Substitutions in a nanobody against a Syntrophomonadaceae phosphoesterase

The target was a phosphoesterase from Syntrophomonadaceae: MKIAVIGDTHGRIEKICRELKLVKADQIFFTGDFLSDAKRIAHHLGGVMLHAVAGNCDFYESGPAERILDLEGKRFYMVHGHQYGVKISVNSLYYRGLELGADVVLFGHTHIPFCKQIEGIWLINPGSPSRPRLDKKGSYVLLYLEKGKIEVAIEYI

The starting nanobody, numbered sequentially along its chain like the target, was: QVQLVESGGGLVQAGGSLRLSCAASGSSISTGDMGWYRQAPGKERELVAAILSDGVTYYADSVKGRFTISRDNAKNTVYLQMNSLKPEDTAVYYCNFLPPIYVGSPRDGYGYWGKGTPVTVSS

Predicted structure:
């Protein structure tokens, strides 16, 4: 299973939509900011399965603040991350992942890609495809889930 | 170099209590998170309790209400008070220190580990 992890599009989806049409992911995980962008992306891709959480800028859009998804024997926890101070460090989010029995924690908010395993738990932030920080290229993440194995790659656009 | 030394383990009857201690050296524990993990034979290591630098605590469901984590920054020591012990609490208990993992850091998220202290709970 190929999963595209995206977030923090902040109203600009053109580059990521072009990329995703080439990649042809089986599902999309959207980490927030903005939920309306997630709906537009799903529409442009012909209604690909998309799971989203609300970001700190999603005041008027209805959506959950967090999600737990169990896929192929792996538990995914999704949250935008502003609730856990992720602009400073990821430690609080790591302990939340442990508390939930998560194998993978997906977050956003920082606009900086982050893909590290911390004591057996994946913490993954796709960065921003349209609003990257530190004069970097736009980014998203491809996550491969096969027979209980997880592989992740940061993709720059 | 951070070193962590656990003590206070041993043999105890079910329903009893133990207090584990972890003395740290080479860094102040106030700068990061402290945790207790355990590993029973043939099982994966699991979190028991953690106390973050800001005082927030986390507990495994299996120990909530029975175990209490605390720290004494002046003694550079973290404790685990274990009450109402059960045979399934039998494991080697490890102390962990996890410094802050900053966004943008190239470093992987590894903490520092003690050598462990065995706890056996007999029925």
């Amino acid at each position: 299973m190929k999963i595209a992890v995206i977030g923090d599009t902040h109203g600009r989806i053109e580059k990521i939509c072009r990329e995703l049409k080439l990649v042809k992911a089986d599902q999309i995980f959207f980490t927030g900011d903005f939920l309306s962008d997630a709906k537009r992306i799903a529409h442009h891709l012909g209604g690909v399965m998309l799971h989203a959480v609300a970001g700190n800028c999603d005041f008027y859009e209805s959506g959950p603040a967090e999600r737990i998804l169990d896929l192929e024997g792996k538990r995914f926890y999704m949250v935008h991350g502003h609730q856990y101070g992720v602009k400073i460090s990821v430690n609080s989010l790591y302990y939340r992942g442990l508390e939930l029995g998560a194998d993978v924690v997906l977050f956003g908010h920082t606009h900086i890609p982050f893909c590290k395993q911390i004591e057996g738990i994946w913490l993954i932030n796709p960065g921003s495809p349209s609003r990257p920080r530190l004069d970097k290229k736009g980014s998203y993440v491809l996550l491969y889930l096969e027979k209980g194995k997880i592989e992740v790659a940061i993709e720059y656009i | 170099q951070v070193q962590l030394v656990e003590s206070g383990g041993g043999l105890v009857q079910a329903g009893g209590s133990l207090r584990l201690s972890c003395a740290a050296s080479g860094s102040s524990i106030s700068t990061g998170d402290m945790g207790w993990y355990r590993q029973a034979p043939g099982k994966e290591r699991e979190l028991v309790a953690a106390i973050l630098s800001d005082g927030v605590t986390y507990y495994a469901d299996s120990v909530k209400g029975r175990f209490t984590i605390s720290r004494d920054n002046a003694k550079n020591t973290v404790y685990l008070q274990m009450n109402s012990l059960k045979p399934e609490d039998t494991a080697v208990y490890y102390c962990n220190f996890l410094p802050p993992i900053y966004v943008g850091s190239p470093r992987d998220g590894y903490g520092y580990w003690g050598k462990g202290t065995p706890v056996t709970v007999s029925s």

All structures and binding effects described here were predicted by computation, and none was measured.

1. The first variant combined Y58N in CDR2 with L98I and I101M in CDR3, and it scored far below the starting design, which remained the reference. Binder Y58 had rested against target Y95 and E99, and binder L98 against target Y94 and Y95. I101 had fitted among target V90, F114 and I118. The variant could not be placed reliably on the target, and the loss could not be assigned to any one substitution.

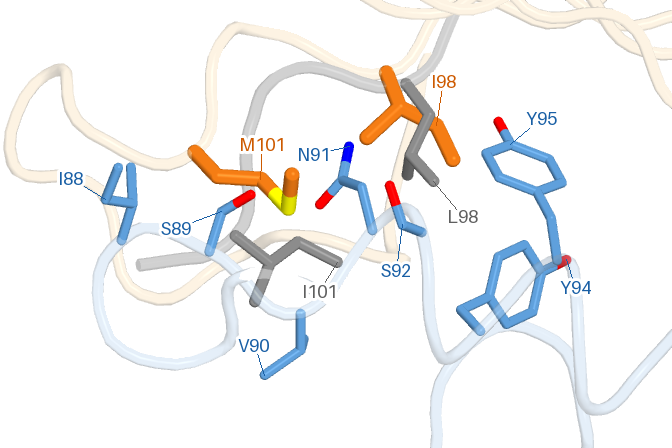
I101M and L98I overlaid on the reference pose near target V90, N91, Y94 and Y95, with old side chains gray, new ones orange and target residues blue. These views use one predicted model apiece and draw its polar contacts as dashes; a bond that most other predictions lack is treated as absent in the text.

2. With D33Y in CDR1, predicted affinity was much lower than for the reference. The aspartate had hydrogen-bonded to target N91 while lying against target Y95. No dependable binding arrangement emerged for the tyrosine variant, but its ring was probably too large for a site that suited a short, polar side chain.

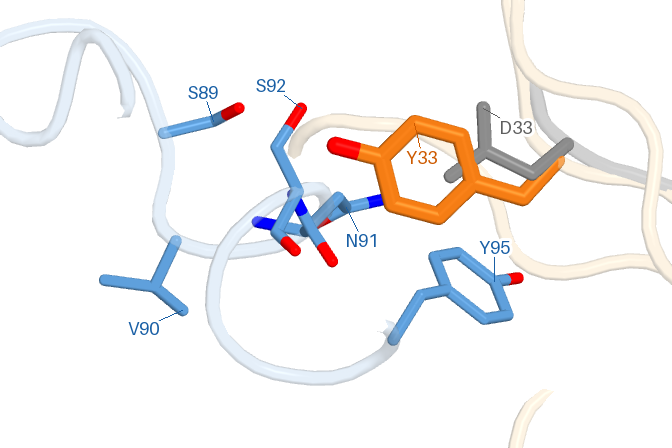
D33Y overlaid on the reference pose near target N91, S92 and Y95.

3. The CDR3 substitution I101V was predicted to destabilize the complex severely. The isoleucine had contacted target V90, F114 and I118 while its backbone hydrogen-bonded to target V90 and N91. Valine is only one carbon smaller, yet the binder's position became uncertain, suggesting that this hydrophobic patch needed to be well filled.

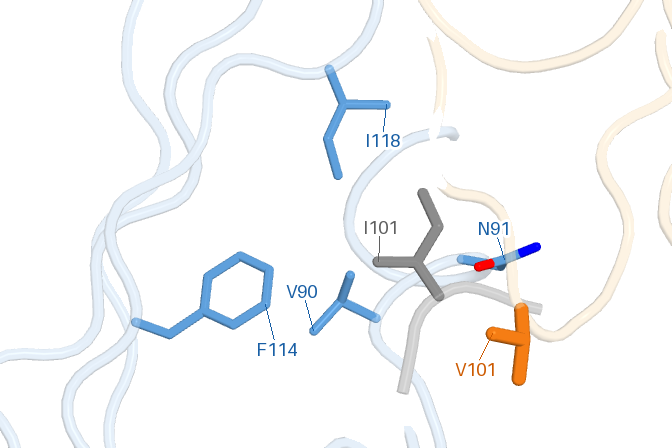
I101V overlaid on the reference pose near target V90, N91, F114 and I118.

4. P99E, also in CDR3, improved the modelled interface and became the new reference. Proline and glutamate made the same backbone hydrogen bond to target N91, so the direct contacts did not explain the gain. Proline restricts backbone geometry, and replacing it may have let the loop settle more comfortably against the target.

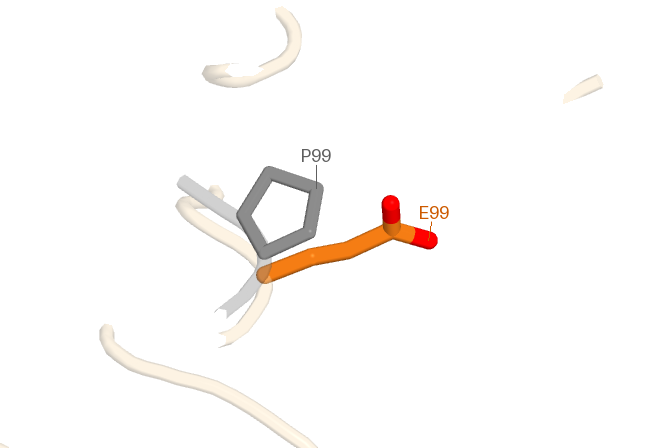
P99E in the binder, with no target residue near enough to be drawn.

5. A variant carrying L52R and Y58R in CDR2 and D108I in CDR3 was far inferior to the new reference by the score. L52 had touched target S92 and Y95. In this reference, Y58 had hydrogen-bonded to target S92 and lain against target Y95, R96 and E99, while D108 had formed a salt bridge with target K116. The variant had no trustworthy pose. Added positive charge near target R96 may have been unfavorable, although the individual effects could not be separated.

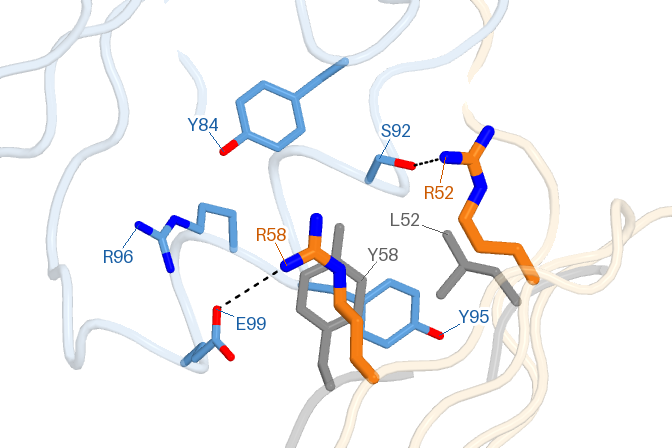
Y58R and L52R beside target Y84, S92, Y95, R96 and E99.

6. When Y58Q, G104P and D108N were made together, the modelled interface deteriorated sharply. Of the tyrosine's partners, glutamine retained only target Y95. Neutral N108 merely grazed target K116 where aspartate had formed a salt bridge, and the bridge from framework R45 to target E119 also disappeared. P104 sat more closely against target I112 than glycine had, and binder V103 reached target F114, but these additions apparently could not offset the losses.

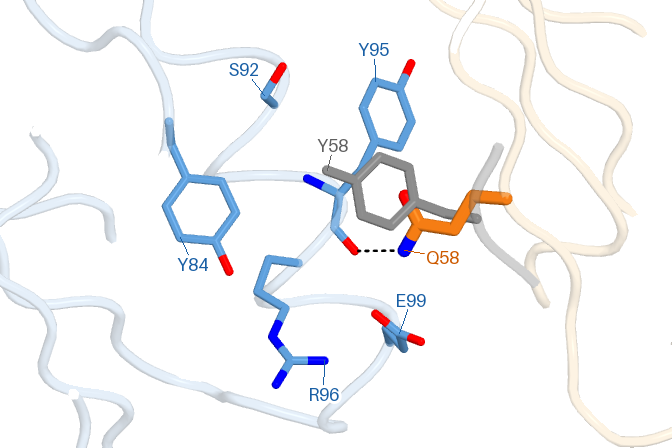
Y58Q beside target Y84, S92, Y95, R96 and E99.

7. P100L in CDR3 scored far below the reference. Proline had only brushed target S89 and N91, whereas leucine pressed against S89, and binder D33 gained packing with N91. Elsewhere, however, binder R45 lost its salt bridge to target E119, and binder Y58 lost both its hydrogen bond to the target S92 backbone and its contact with target R96. The proline may have held a loop shape that positioned the rest of the interface.

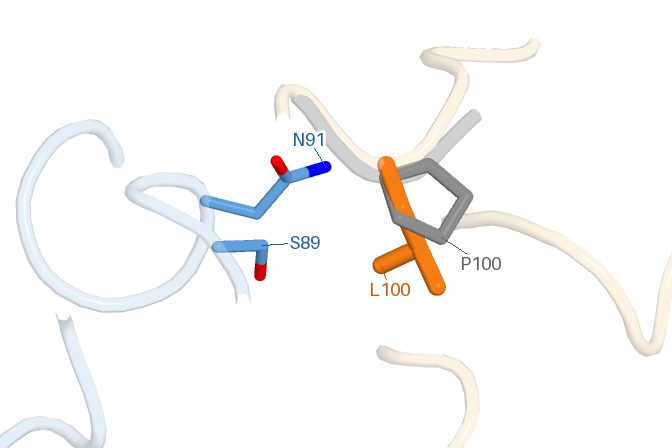
P100L beside target S89 and N91.

8. The CDR3 substitutions N96W, L98V and E99L gave a much lower predicted affinity. Binder L98 had nestled against target N91, Y94 and Y95, with N96 just reaching Y95 and the backbone of binder E99 bonding to N91. No reliable complex was obtained. Tryptophan could have crowded target Y95, or valine could have left a gap, and the variant also discarded the previously beneficial glutamate.

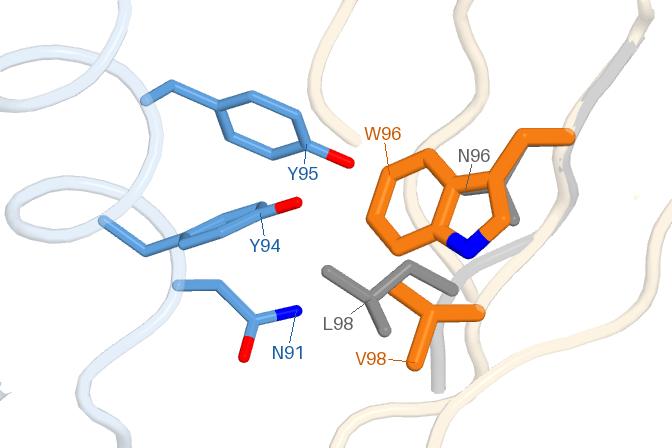
L98V and N96W overlaid on the reference pose near target N91, Y94 and Y95.

9. I101V, now made in the reference containing P99E, was predicted to destabilize the complex greatly. Valine preserved the backbone hydrogen bonds and still touched target V90, F114 and I118. However, the salt bridges from binder R45 to target E119 and from binder K64 to target E99 were lost. The local contacts did not account for so large a drop, though a smaller side chain might have shifted how the whole binder sat.

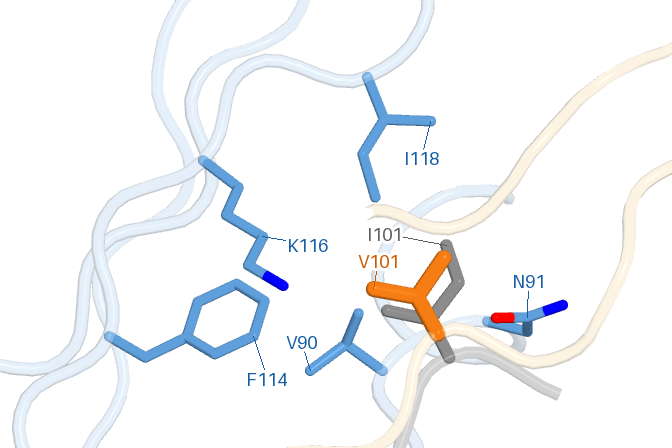
I101V beside target V90, N91, F114, K116 and I118.

10. The combination of Y58D in CDR2 with V103M and Y110H in CDR3 scored far below the reference. It removed the ring that had spanned target S92, Y95, R96 and E99. It also replaced the valine lying against target T110 and I112 and the tyrosine lying against target K116. With several contact sites altered and no credible pose for the variant, the cause remained unresolved.

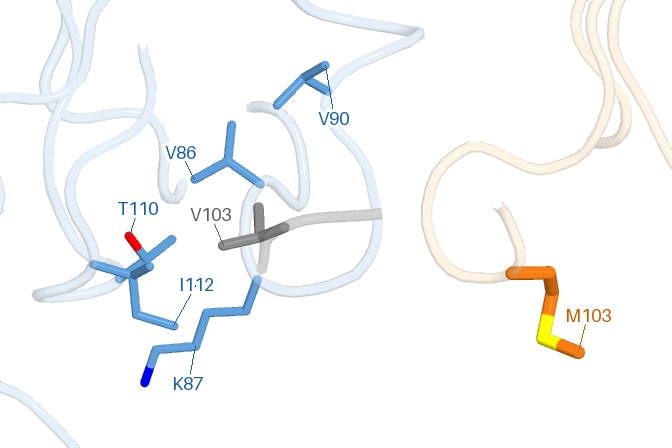
V103M overlaid on the reference pose near target V86, K87, V90, T110 and I112.

11. Together, V56K and Y58F in CDR2 and G104Y in CDR3 were predicted to stabilize the complex, and they joined P99E in the reference. F58 gave up the tyrosine's hydrogen bonds but lay against target S92, Y95, R96 and E99, suggesting that the ring mattered more than the hydroxyl. Y104 rested on target K87 and I112, where glycine had scarcely reached I112. K56 lightly touched target Y84 and S92, whereas valine had made no steady contact. The added surface at position 104 was a plausible contributor, but no substitution was tested alone.

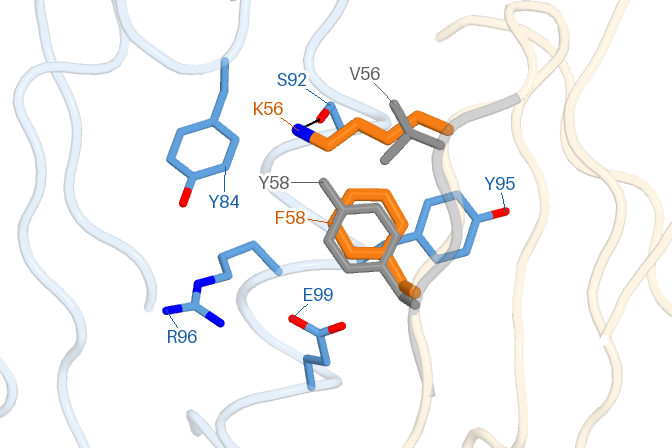
Y58F and V56K beside target Y84, S92, Y95, R96 and E99.

12. Introducing I101V into this updated reference lowered predicted affinity. Valine kept the isoleucine's hydrophobic partners and backbone hydrogen bonds, but binder R45 separated from target E119 and binder Y104 from target K87. Valine had now scored below isoleucine in three backgrounds, supporting the inference that touching the same residues did not mean filling the space equally well.

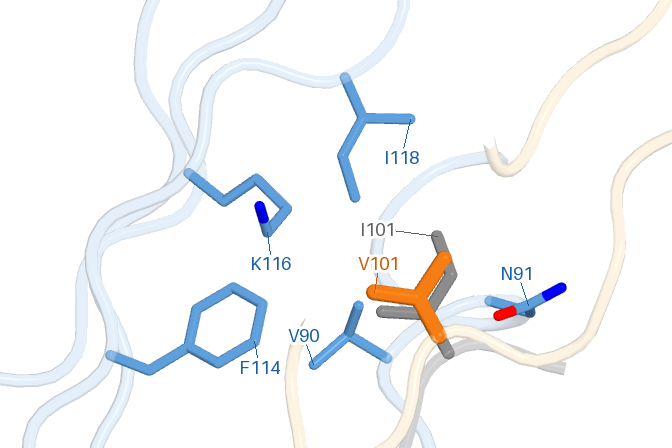
I101V beside target V90, N91, F114, K116 and I118.

13. With A50S and F58Y in CDR2 and P100Y in CDR3, the modelled interface deteriorated greatly. A50 had presented a small nonpolar surface to target Y95, F58 had covered the neighboring helix surface, and P100 had skimmed target S89 and N91. The variant's placement was too uncertain to assign new contacts. Because earlier references had accommodated Y58 and another replacement of P100 had scored poorly, P100Y was a reasonable but unproven suspect.

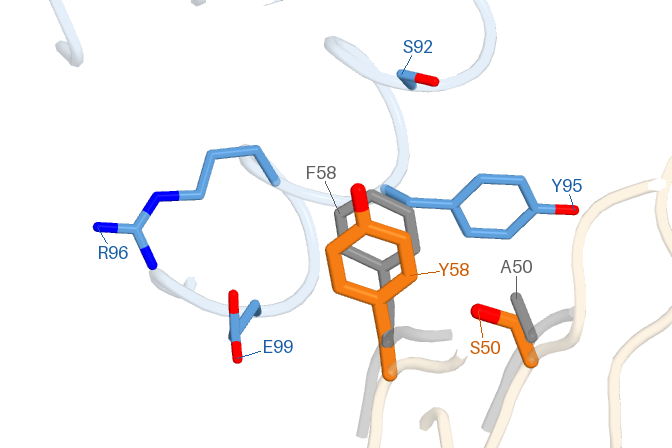
F58Y and A50S beside target S92, Y95, R96 and E99.

14. F58N alone was inferior to the reference by the score. Asparagine still touched target Y95 and E99 and added a hydrogen bond to the latter, but it lacked the ring's contacts with target S92 and R96. Binder Y104 also came away from target K87 and I112. The new polar interaction seemed an inadequate replacement for broad aromatic coverage of the helix.

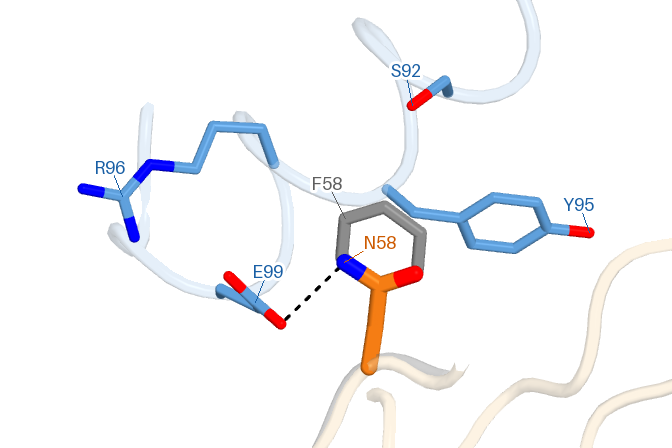
F58N beside target S92, Y95, R96 and E99.

15. S53T in CDR2 left predicted affinity essentially unchanged, so the reference was retained. Neither serine nor threonine made lasting contact with the target, which probably explained why the extra methyl group was tolerated. Binder Y104 lost its contact with target K87 without an evident penalty.

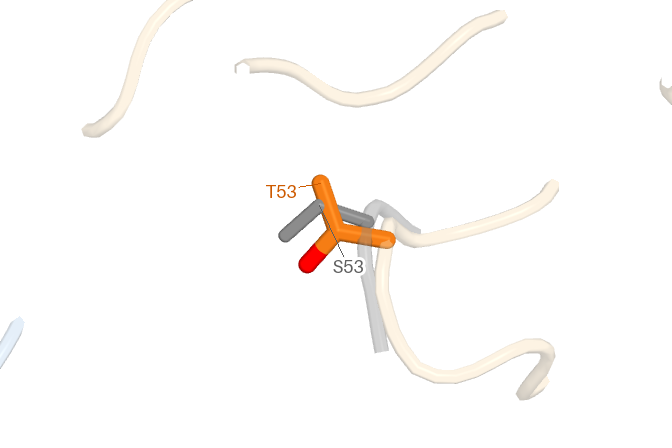
S53T in the binder, with no target residue near enough to be drawn.

16. The single substitution F58D scored far below the reference. The ring that had covered target S92, Y95, R96 and E99 was gone, and no convincing pose was found. Aspartate fared worse than the similarly sized asparagine, plausibly because its negative charge was repelled by target E99 or was costly to shield from water.

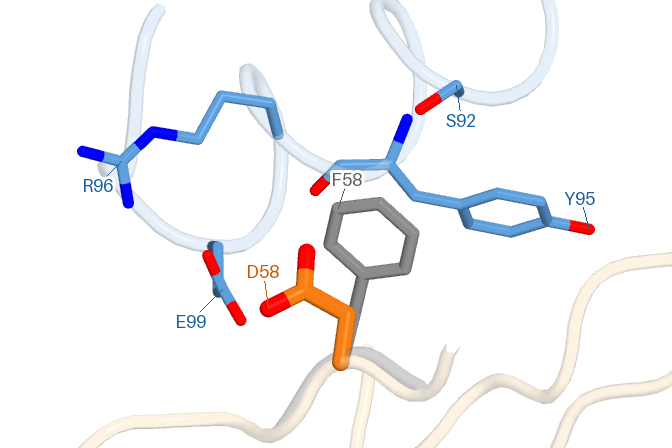
F58D overlaid on the reference pose near target S92, Y95, R96 and E99.

17. G111S in CDR3 scored about level with the reference and was not carried forward. Glycine had no steady target partner, whereas serine hydrogen-bonded to target E119, as did framework W113 in this variant. Binder Y104 lost its contact with target K87. The new hydrogen bonds may simply have replaced bonds to water, leaving little net benefit.

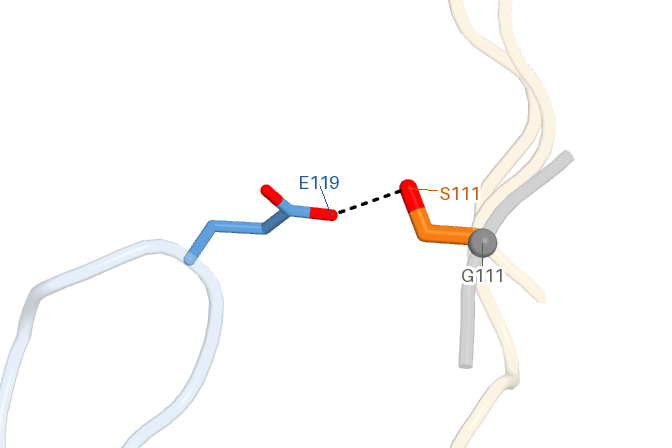
G111S beside target E119.

18. D108P in CDR3 was predicted neither to stabilize nor to destabilize the complex appreciably, and the reference stayed in place. Proline gave up the salt bridge to target K116 and made no steady contact of its own, while binder Y104 again left target K87. Both interactions therefore appeared dispensable in this background, unless the stiffer loop compensated for them.

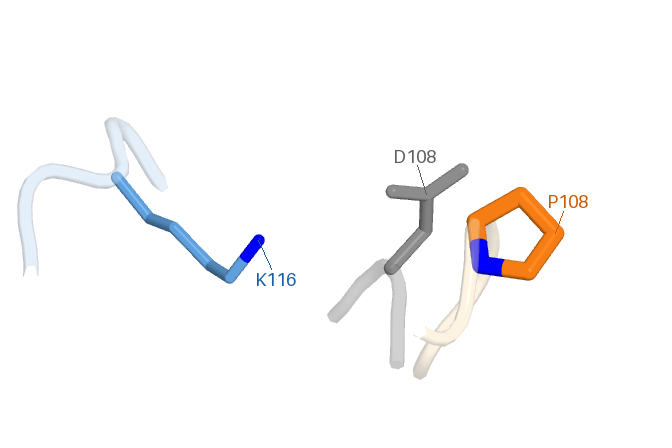
D108P beside target K116.

The best design overall was variant 11, which carried V56K, Y58F, P99E and G104Y. It scored far above the starting nanobody, and its interface was modelled with confidence.

Its sequence was: QVQLVESGGGLVQAGGSLRLSCAASGSSISTGDMGWYRQAPGKERELVAAILSDGKTFYADSVKGRFTISRDNAKNTVYLQMNSLKPEDTAVYYCNFLEPIYVYSPRDGYGYWGKGTPVTVSS

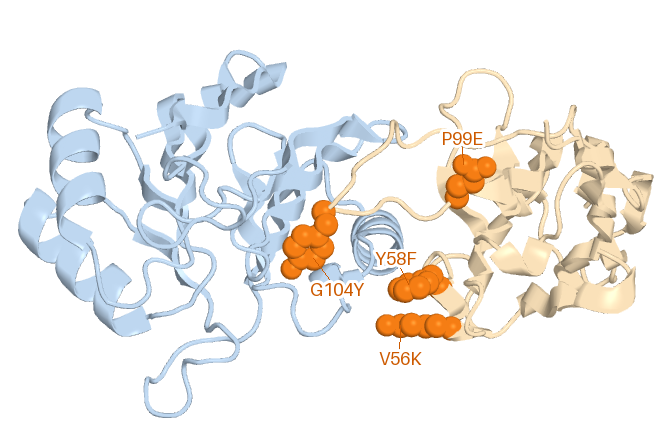
The whole final complex, with the target pale blue, the binder pale orange and the side chains that differ from the start shown as orange spheres.

The predictions favored a binder that closely covered the target helix running through N91, Y94, Y95 and E99. Binder position 58 did best with an aromatic ring, phenylalanine in the final design, and worse with asparagine or especially aspartate. Nonpolar binder residues A50, L52 and L98 surrounded target Y95, although they were varied only in combinations. The short, polar D33 hydrogen-bonded to target N91, as did the backbone at binder position 99, where glutamate was preferred to proline. In the framework, Y37 bonded to target Y94 and joined L47 against target L98, while R45 paired with target E119 in a salt bridge that several inferior variants lost.

At the hydrophobic patch formed by target V90, I112, F114 and I118, the predictions favored isoleucine at binder position 101, preceded by proline at 100. V103 and Y104 extended this coverage, though their individual contributions were not isolated. The changes to avoid were shortening I101, putting a bulky residue in place of D33 or P100, and removing the ring at position 58. Gaining hydrogen bonds through position 111 or losing the salt bridge at 108 made little difference, so predicted affinity appeared to depend more on central fit and loop shape than on those polar contacts.